# Shaping a minibinder against an HxlR-family regulator

Our target is an HxlR-family transcriptional regulator from Negativicutes: MIHFDGKTYDCPFDCFLAVLKGKWRTDLLLALSAHPCHFRELQRTLPGISAKVLTENLRILERNHLMERREQDVPSGMVEYRLSPEGKQLVQVMEQINQWVERCLG

We start from this helical minibinder of 84 residues: SERERRKRKMERKLRRIYKAVAKKNKERGGEIDLEEAFKEFRELMLVLKELIAILGSSDVYEIDKEFFDRVLAEVKAELAAEAA

This is the structural model for those sequences.
Amino acid sequence: MIHFDGKTYDCPFDCFLAVLKGKWRTDLLLALSAHPCHFRELQRTLPGISAKVLTENLRILERNHLMERREQDVPSGMVEYRLSPEGKQLVQVMEQINQWVERCLG
Amino acid sequence: SERERRKRKMERKLRRIYKAVAKKNKERGGEIDLEEAFKEFRELMLVLKELIAILGSSDVYEIDKEFFDRVLAEVKAELAAEAA
């Protein structure tokens, strides 16, 4: 039994997919992999995402140690979001799996 | 046990993946280096296992190189027997 974020999964593949589950989760991870971002920049990069939904996804990533938040100033435009080392490794695995699938099953 | 059931479920998924790649390779006339492809897949899954452990999974079962190599060897033997 595998536990992640308060939920139970049958196998590691299901847990991995659950980490990436969500309309915006993978796009958010990819945006952060390019460079650290401020909140408004993430909104522009993810067209159609509401501030509420973006905040929730960032909270999920931070709670699960995939993202780090750097506060330099109280105004919201000054908070910087960046992938943790684990978040960067997750994105690398995501990209390598996609490439592997294209080569072997495409 | 629950642990053994999950291990069997993962094994079934791996067998399906290995057989799907072998089928695709046969359709392509042997273009894919199956040994290298399965080695790459194993390495990706072991990295994923480590990430799951870091992300706070409380029940990380024993999925290691030997597990993957055994499943691969069994699938290869099955495919060879079917071709004969």

The site has a hydrophobic middle, formed by the target's Pro12, Phe13, Phe16, Leu90, Val93, Ile97 and Trp100. Around it lie the target's charged Asp10, Asp14, Glu86 and Arg103, and a short strand from Ile2 to Phe4. The binder meets this surface mainly with its first two helices.

Every structure and every effect on binding here is computed, so take them as presumably reasonable guesses, not measurements. Each mutant is made from the best design so far, the current lead. Substituted residues are always the binder's, and the residues they touch are the target's.

## 1. Positions 37, 48 and 59

We begin with valine in place of Ala37, phenylalanine in place of Leu48 and glutamate in place of Asp59. In helix 2, Ala37's backbone hydrogen-bonds to Trp100 and Leu48 rests on Phe16; the loop residue Asp59 grazes Met1.

Together these probably make no difference to binding, and we keep the starting design. Phe48 adds Pro12 and Leu90, Glu59 meets Met1, and Val37 reaches Cys104. The binder's Ile32 loses Cys104, however, so gains and losses may cancel.

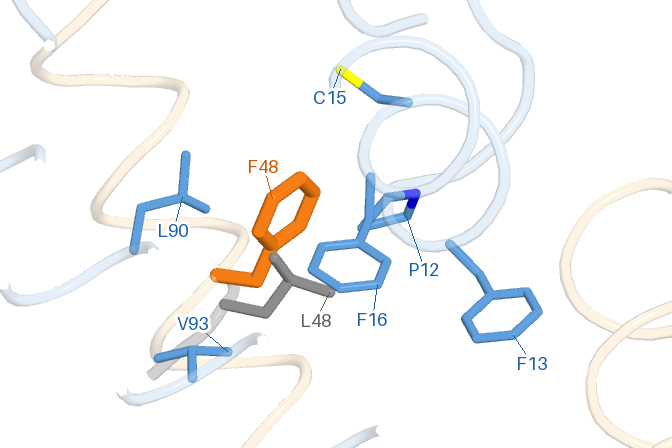
Phenylalanine (orange) in place of Leu48 (gray), with target residues including Pro12, Phe16 and Leu90 in blue. In every panel, a dashed line is a polar contact in that particular model; the text follows the consensus of the predictions, so the two can differ.

## 2. Position 48

Next comes methionine in place of Leu48, the residue against Phe16.

The resulting complex is likely no different from the current lead's, so leucine stays. Methionine adds Pro12 and Phe13, but ordering its flexible chain may cost what those contacts earn.

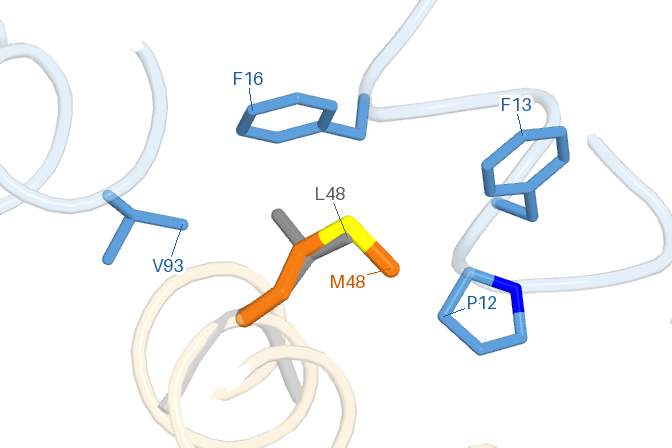
Methionine in place of Leu48, near the target's Pro12, Phe13 and Phe16.

## 3. Positions 9, 54 and 57

Now take tyrosine in place of Lys9, arginine in place of Ile54 and threonine in place of Ser57. Lys9, in helix 1, forms salt bridges with Asp10 and Asp14. Ile54, late in helix 2, touches Glu86, and the loop's Ser57 brushes His3.

This set improves predicted binding and becomes the current lead. Tyr9 lies on Asp10 and Cys11 and hydrogen-bonds to Asp14. Arg54 hydrogen-bonds to Gln89, and Thr57 pairs backbone to backbone with His3. Hydrogen bonding plausibly suits this polar rim, though we cannot credit any one substitution.

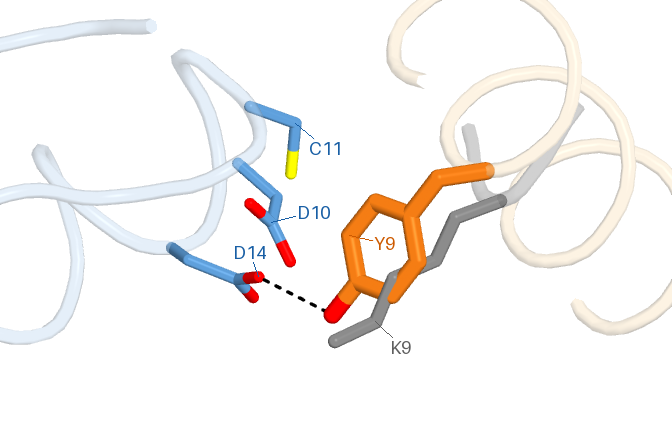
Tyrosine in place of Lys9, near the target's Asp10, Cys11 and Asp14.

## 4. Positions 45, 52 and 54

Along helix 2, we have lysine in place of Met45, tyrosine in place of Ile52 and phenylalanine in place of Arg54. Met45 touches Phe13 and Ile97, Ile52 touches Ile2 and Pro12, and Arg54 bonds to Gln89.

These probably impair binding severely, and we drop them. The binder can no longer be placed reliably. A charge against hydrophobic residues is one suspect, and crowding by the rings another.

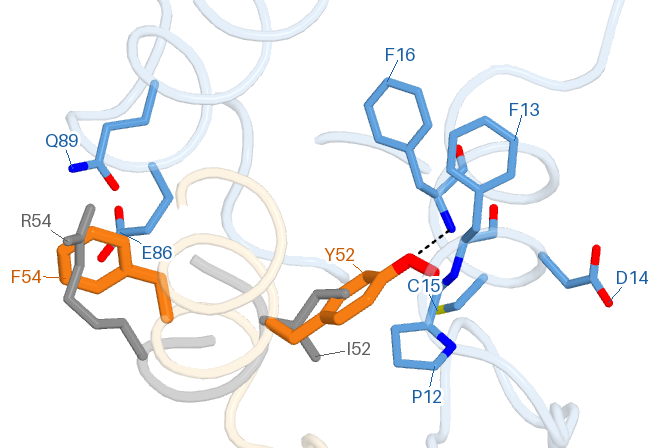
Tyrosine in place of Ile52 and phenylalanine in place of Arg54, with the target's Pro12, Phe16 and Gln89.

## 5. Position 61

Consider methionine in place of Tyr61, a loop residue with no stable contact in the current lead.

This mutant's complex is likely about as tight as the lead's, so tyrosine stays. Met61 does reach Asp10 and Cys11, but these peripheral contacts seem to add little.

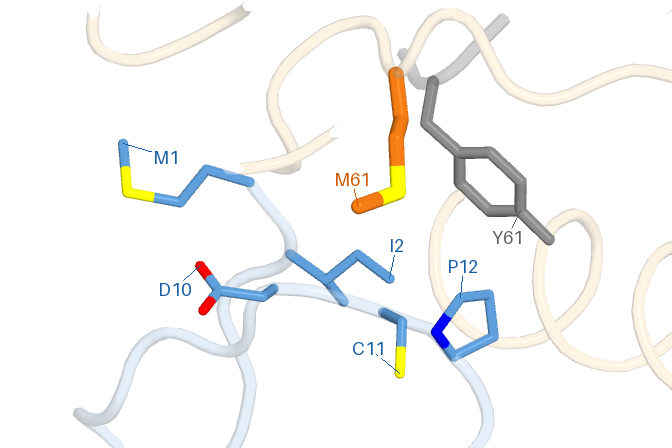
Methionine in place of Tyr61, near the target's Asp10, Cys11 and Pro12.

## 6. Position 48

Back at the contact with Phe16, we try isoleucine in place of Leu48.

The substitution improves predicted binding and is carried forward. Ile48 keeps Phe16 and adds Pro12, Phe13 and Val93. Elsewhere, the binder's Leu55 gains Phe4 and its Tyr61 gains Cys11, while its Met45 loses Ile97. Leucine and isoleucine are the same size, so shape is the likely reason: branching nearer the backbone may fit this hollow better.

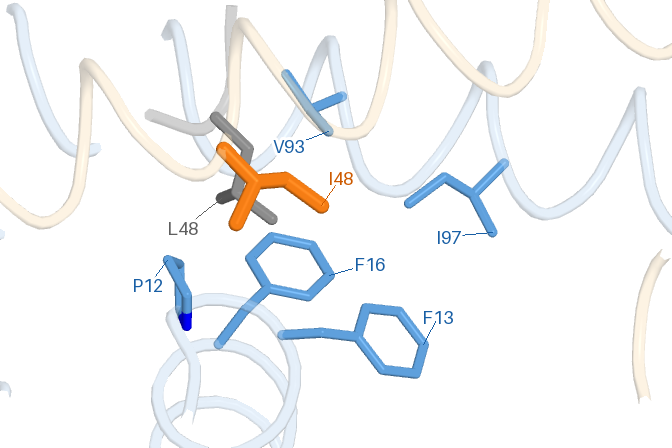
Isoleucine in place of Leu48, near the target's Pro12, Phe13, Phe16 and Val93.

## 7. Positions 48, 57 and 58

This mutant has methionine in place of Ile48, serine in place of Thr57 and glutamate in place of Ser58. Ile48 fills that hollow, Thr57 pairs with His3, and Ser58 touches Ile2.

The combination probably impairs binding greatly and is set aside. Met48 gains Leu90 but leaves Pro12 and Phe13, the loop only skims the target's strand, and the binder's Arg5 loses a salt bridge to Asp10. Both centre and edge may be loosening.

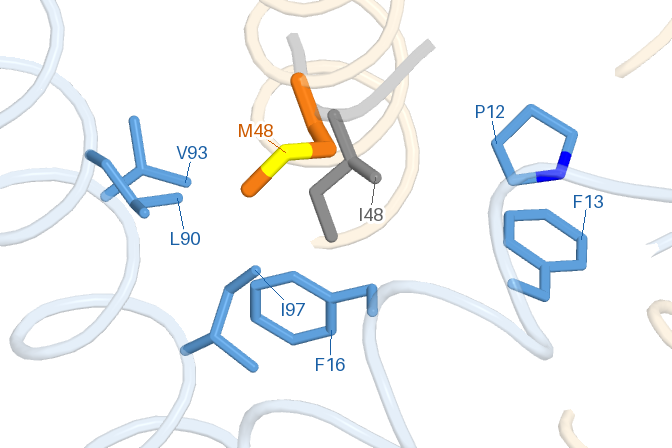
Methionine in place of Ile48, near the target's Phe16, Leu90 and Val93.

## 8. Positions 21, 40 and 55

Here we have isoleucine in place of Val21, lysine in place of Glu40 and lysine in place of Leu55. Val21, in helix 1, touches Trp100, Cys104 and Leu105. In helix 2, Glu40 forms a salt bridge with Arg103, and Leu55 sits among Phe4, His65, Leu66 and Glu86.

The complex is likely far looser than with the current lead, which we keep. No dependable arrangement emerges. Lys40 could repel Arg103, and Lys55 would bring charge into a partly hydrophobic pocket.

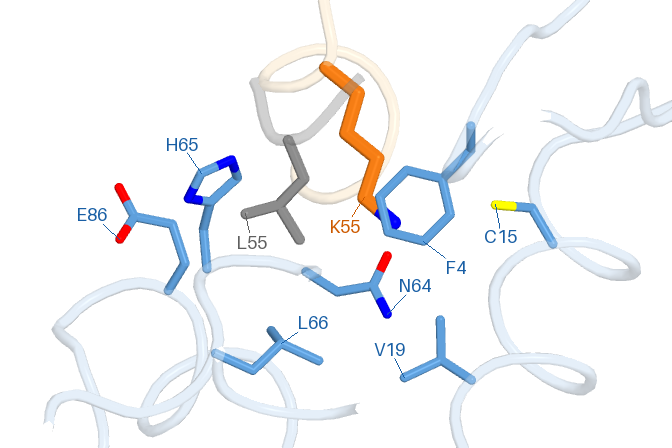
Lysine in place of Leu55, overlaid on the lead's pose near the target's Phe4, Leu66 and Glu86.

## 9. Positions 44 and 63

Next are phenylalanine in place of Leu44 and leucine in place of Ile63. Leu44, in helix 2, touches Gln96 and Ile97; the loop's Ile63 has no regular partner.

The pair improves modelled binding and joins the lead. Phe44 extends to Val93 and Trp100, and Leu63 meets Pro12 as the binder's Tyr61 leaves it. The ring may cover the target's helix more fully, although either substitution could be responsible.

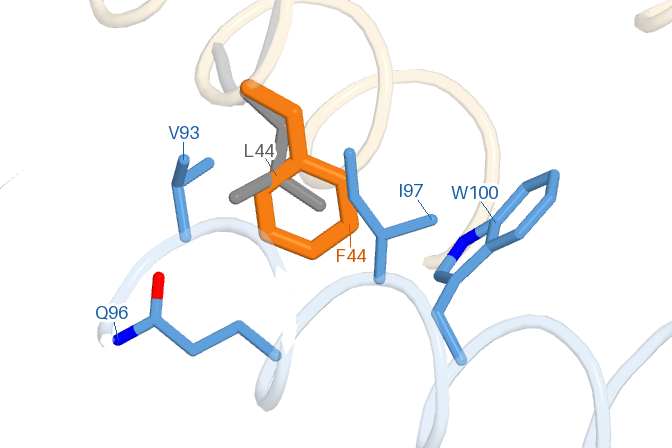
Phenylalanine in place of Leu44, near the target's Val93, Gln96, Ile97 and Trp100.

## 10. Position 10

What about leucine in place of Met10, which reaches from helix 1 to Cys11 and Phe13?

It probably impairs binding, so methionine stays. Leu10 loses Cys11 and hardly reaches Phe13, suggesting that this gap calls for a longer, unbranched chain.

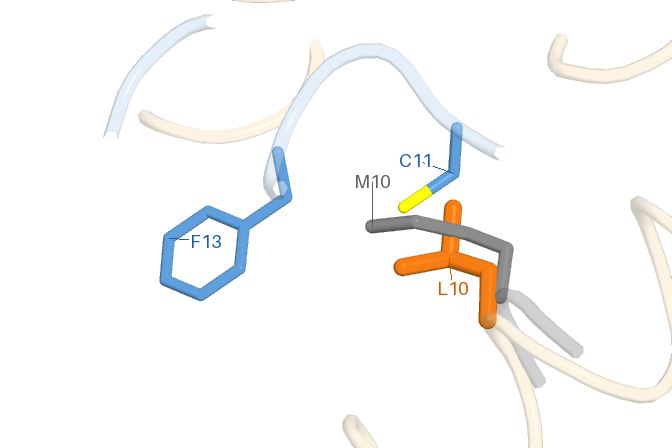
Leucine in place of Met10, near the target's Cys11 and Phe13.

## 11. Positions 42, 56 and 65

Now we have lysine in place of Arg42, alanine in place of Gly56 and arginine in place of Lys65. Gly56, ending helix 2, grazes His3; the others make no lasting contact.

The complex is likely tighter than with the current lead, and this mutant takes over. Ala56 rests on Phe4, and the binder's Ile52 gains Phe16, while Lys42 and Arg65 remain unengaged. Alanine's methyl group may add packing and steady the helix, but its effect is not isolated.

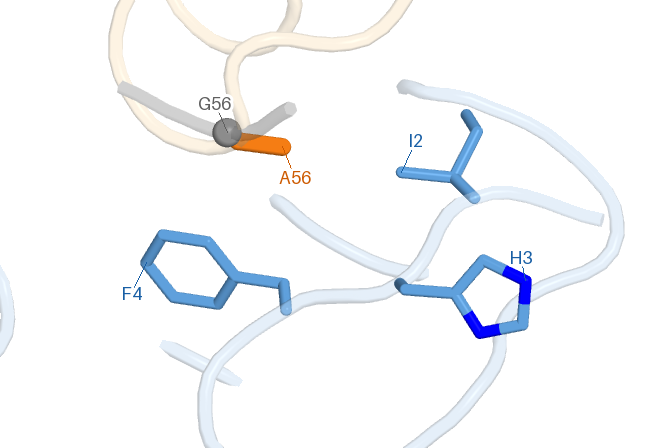
Alanine in place of Gly56, near the target's Ile2, His3 and Phe4.

## 12. Positions 32, 44 and 48

Take phenylalanine in place of Ile32, tyrosine in place of Phe44 and leucine in place of Ile48. Ile32 touches Cys104 from a loop, while the others cover the hydrophobic middle and share Val93.

These sharply weaken predicted binding and are discarded. Phe32 keeps Cys104, but Tyr44 loses Val93, and the binder's Leu48 and Lys49 both miss Pro12. Poorer central packing is a plausible cause.

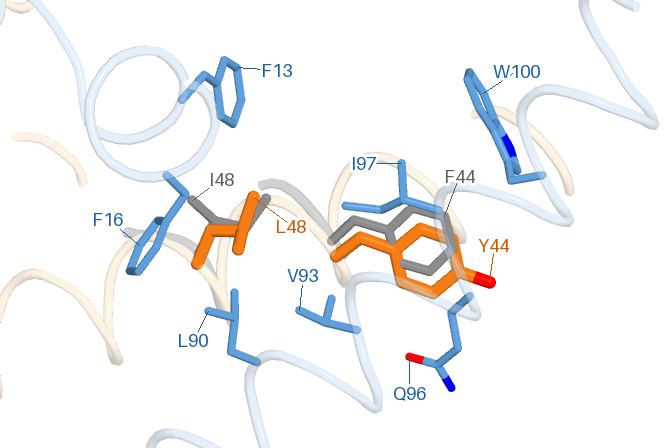
Leucine in place of Ile48 and tyrosine in place of Phe44, near the target's Phe16, Val93 and Trp100.

## 13. Positions 9, 37 and 54

This mutant carries serine in place of Tyr9, histidine in place of Ala37 and glutamate in place of Arg54. The old residues hydrogen-bond to Asp14, Trp100 and Gln89, respectively.

The set probably impairs binding badly, so the lead stands. Without a trustworthy pose we can only speculate: serine may be too short, histidine too bulky, or glutamate repelled by the target's Glu86.

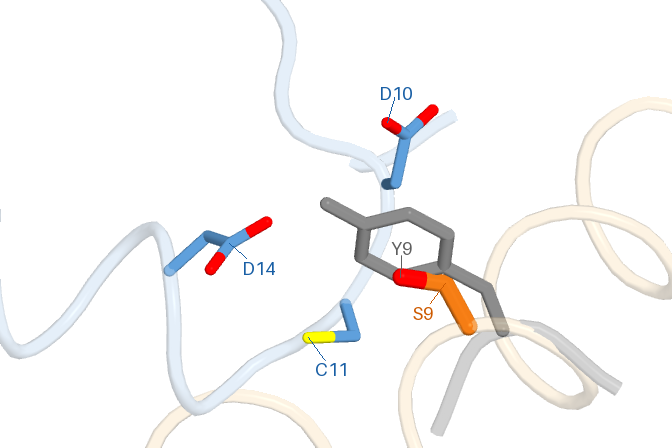
Serine in place of Tyr9, overlaid on the lead's pose near the target's Asp10, Cys11 and Asp14.

## 14. Positions 47, 48 and 52

In helix 2, we try leucine in place of Val47, leucine in place of Ile48 and phenylalanine in place of Ile52. Val47 touches Gln89 and Val93, Ile48 occupies its hollow, and Ile52 touches Pro12, Cys15 and Phe16.

The complex is likely looser than with the current lead, which remains. Leu48 keeps the same partners, Leu47 only brushes Val93, and Phe52 trades Pro12 for Ile2 and Val19. The binder's Tyr9 loses Cys11 and its Met10 loses Phe13, so the added bulk may displace helix 1.

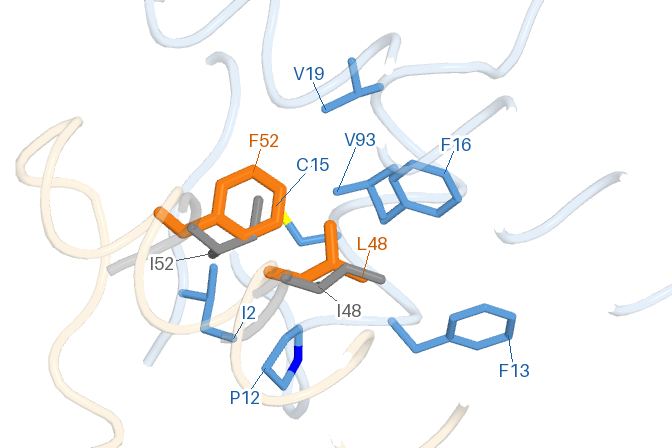
Phenylalanine in place of Ile52 and leucine in place of Ile48, near the target's Pro12, Cys15, Phe16 and Val19.

## 15. Positions 2, 48 and 63

Next come isoleucine in place of Glu2, valine in place of Ile48 and tryptophan in place of Leu63. Glu2, in helix 1, hydrogen-bonds to Met1's backbone; Ile48 and Leu63 share Pro12.

These greatly weaken computed binding and are not kept. Trp63 spreads across Cys11, Pro12 and Phe13, and the loop gains backbone hydrogen bonds. But Ile2 releases Met1, the binder's Val48 and Met10 lose Phe13, and its Phe44 loses Val93. Gains in the loop apparently cannot repay central losses.

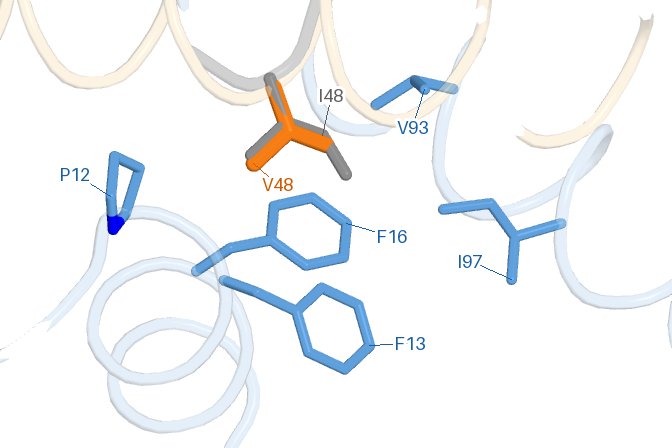
Valine in place of Ile48, near the target's Pro12, Phe13, Phe16 and Val93.

## 16. Position 6

Consider tyrosine in place of Arg6, a helix 1 residue that only skims Met1, Ile2 and Asp10.

It probably impairs binding severely, and arginine stays. Tyr6 settles on Asp10, Cys11 and Pro12, while the binder's Lys49 loses Pro12 and its Leu55 loses Phe4. The ring may wedge helix 2 away, and removing a positive charge near Asp10 may also matter.

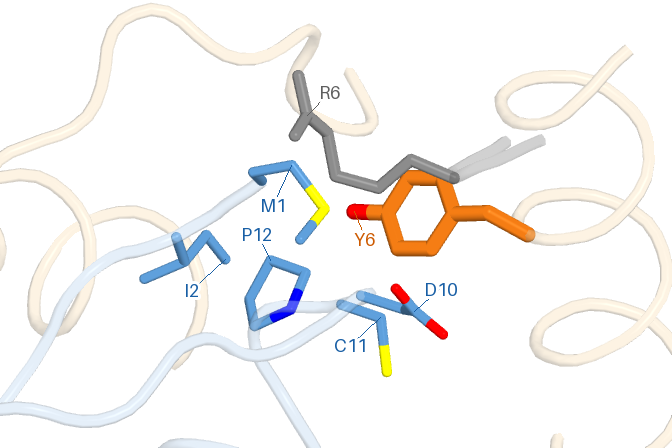
Tyrosine in place of Arg6, near the target's Asp10, Cys11 and Pro12.

## 17. Positions 13, 21 and 52

Here are leucine in place of Lys13, lysine in place of Val21 and methionine in place of Ile52. Lys13, in helix 1, touches Cys11 and forms a salt bridge with Asp14. Val21 sits by Trp100, and Ile52 by Phe16.

The complex is likely much looser than with the current lead, so we move on. Its geometry is uncertain, but losing a salt bridge and putting charge on a hydrophobic patch could both hurt.

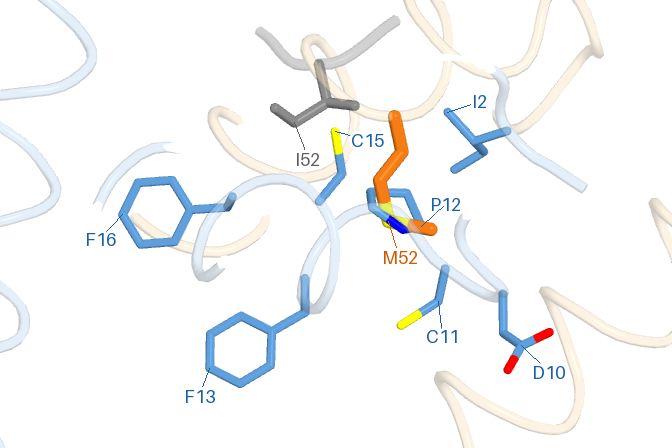
Methionine in place of Ile52, overlaid on the lead's pose near the target's Pro12, Cys15 and Phe16.

## 18. Positions 13, 47 and 54

Now take tyrosine in place of Lys13, alanine in place of Val47 and histidine in place of Arg54. Lys13 pairs with Asp14, Val47 touches Gln89 and Val93, and Arg54 bonds to Gln89.

These weaken predicted binding and are left behind. Tyr13 hydrogen-bonds to Asp14 and His54 to Glu86, but Ala47 scarcely reaches its partners, and the binder's Phe44 loses Val93. The new bonds may not replace the lost salt bridge and packing.

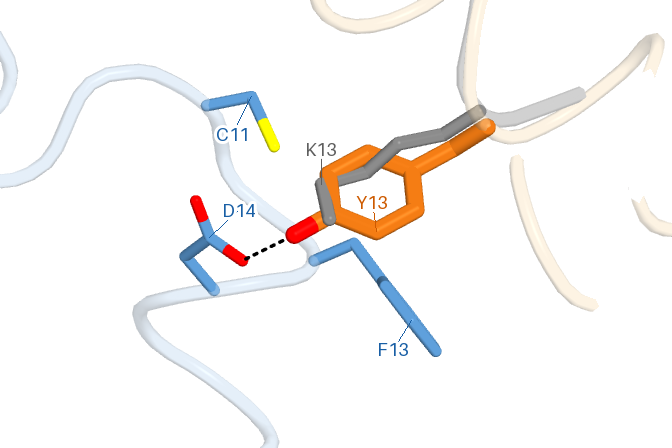
Tyrosine in place of Lys13, near the target's Cys11, Phe13 and Asp14.

## 19. Positions 6 and 54

This mutant has lysine in place of Arg6, which lightly touches Met1, Ile2 and Asp10, and tyrosine in place of Arg54, Gln89's partner.

The pair probably impairs binding greatly, and the lead is unchanged. Lys6 rests on Met1 and Tyr54 on Glu86. The Gln89 hydrogen bond disappears, the binder's Leu51 also leaves Gln89, and its Phe44 leaves Val93. Helix 2 may sit less well, though we cannot say which substitution is to blame.

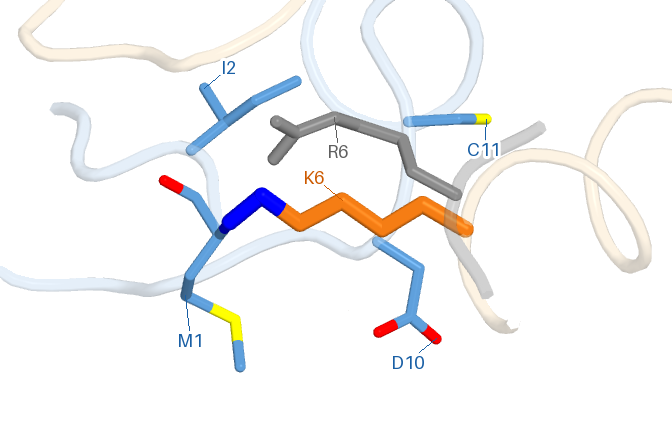
Lysine in place of Arg6, near the target's Met1, Ile2 and Asp10.

## What this target wants

The best design overall is mutant 11: SERERRKRYMERKLRRIYKAVAKKNKERGGEIDLEEAFKEFKEFMLVIKELIARLATSDVYELDREFFDRVLAEVKAELAAEAA

It accumulates the substitutions of mutants 3, 6, 9 and 11. It is predicted to bind far better than the starting design, with a confidently modelled interface.

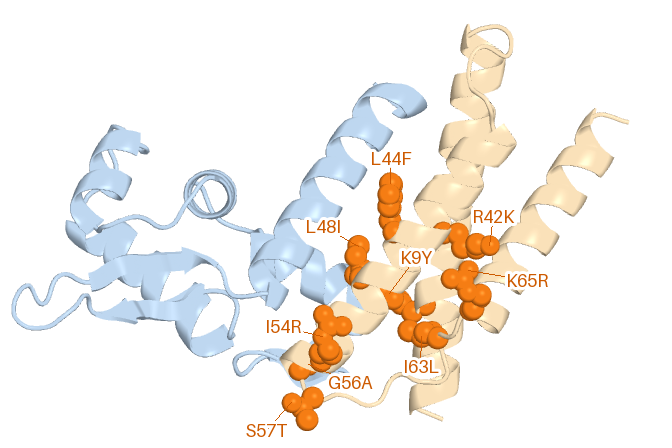
The final complex, with the target pale blue, the binder pale orange and side chains that differ from the start as orange spheres.

The predictions favor a closely fitted hydrophobic face on the binder's helix 2. Isoleucine at 48, against the target's Pro12, Phe13, Phe16 and Val93, has the clearest support, along with methionine at 10 in helix 1. The binder's Phe44, Val47, Ile52 and Ala56 also seem well suited, though that evidence comes from combined substitutions, as does the case for hydrophobic residues at 21, 45 and 55.

Around the rim, they favor polar partners: the binder's Tyr9 and Lys13 for the target's Asp14, its Glu40 for Arg103, and its Arg54 for Gln89. They also favor keeping arginine at 6, despite its light contact.

They disfavor tyrosine at 6, leucine at 10, and combinations that put lysine on the hydrophobic face, bring like charges together or shrink the side chains at 47 or 48. Above all, they warn against gaining a new contact at the expense of the central fit.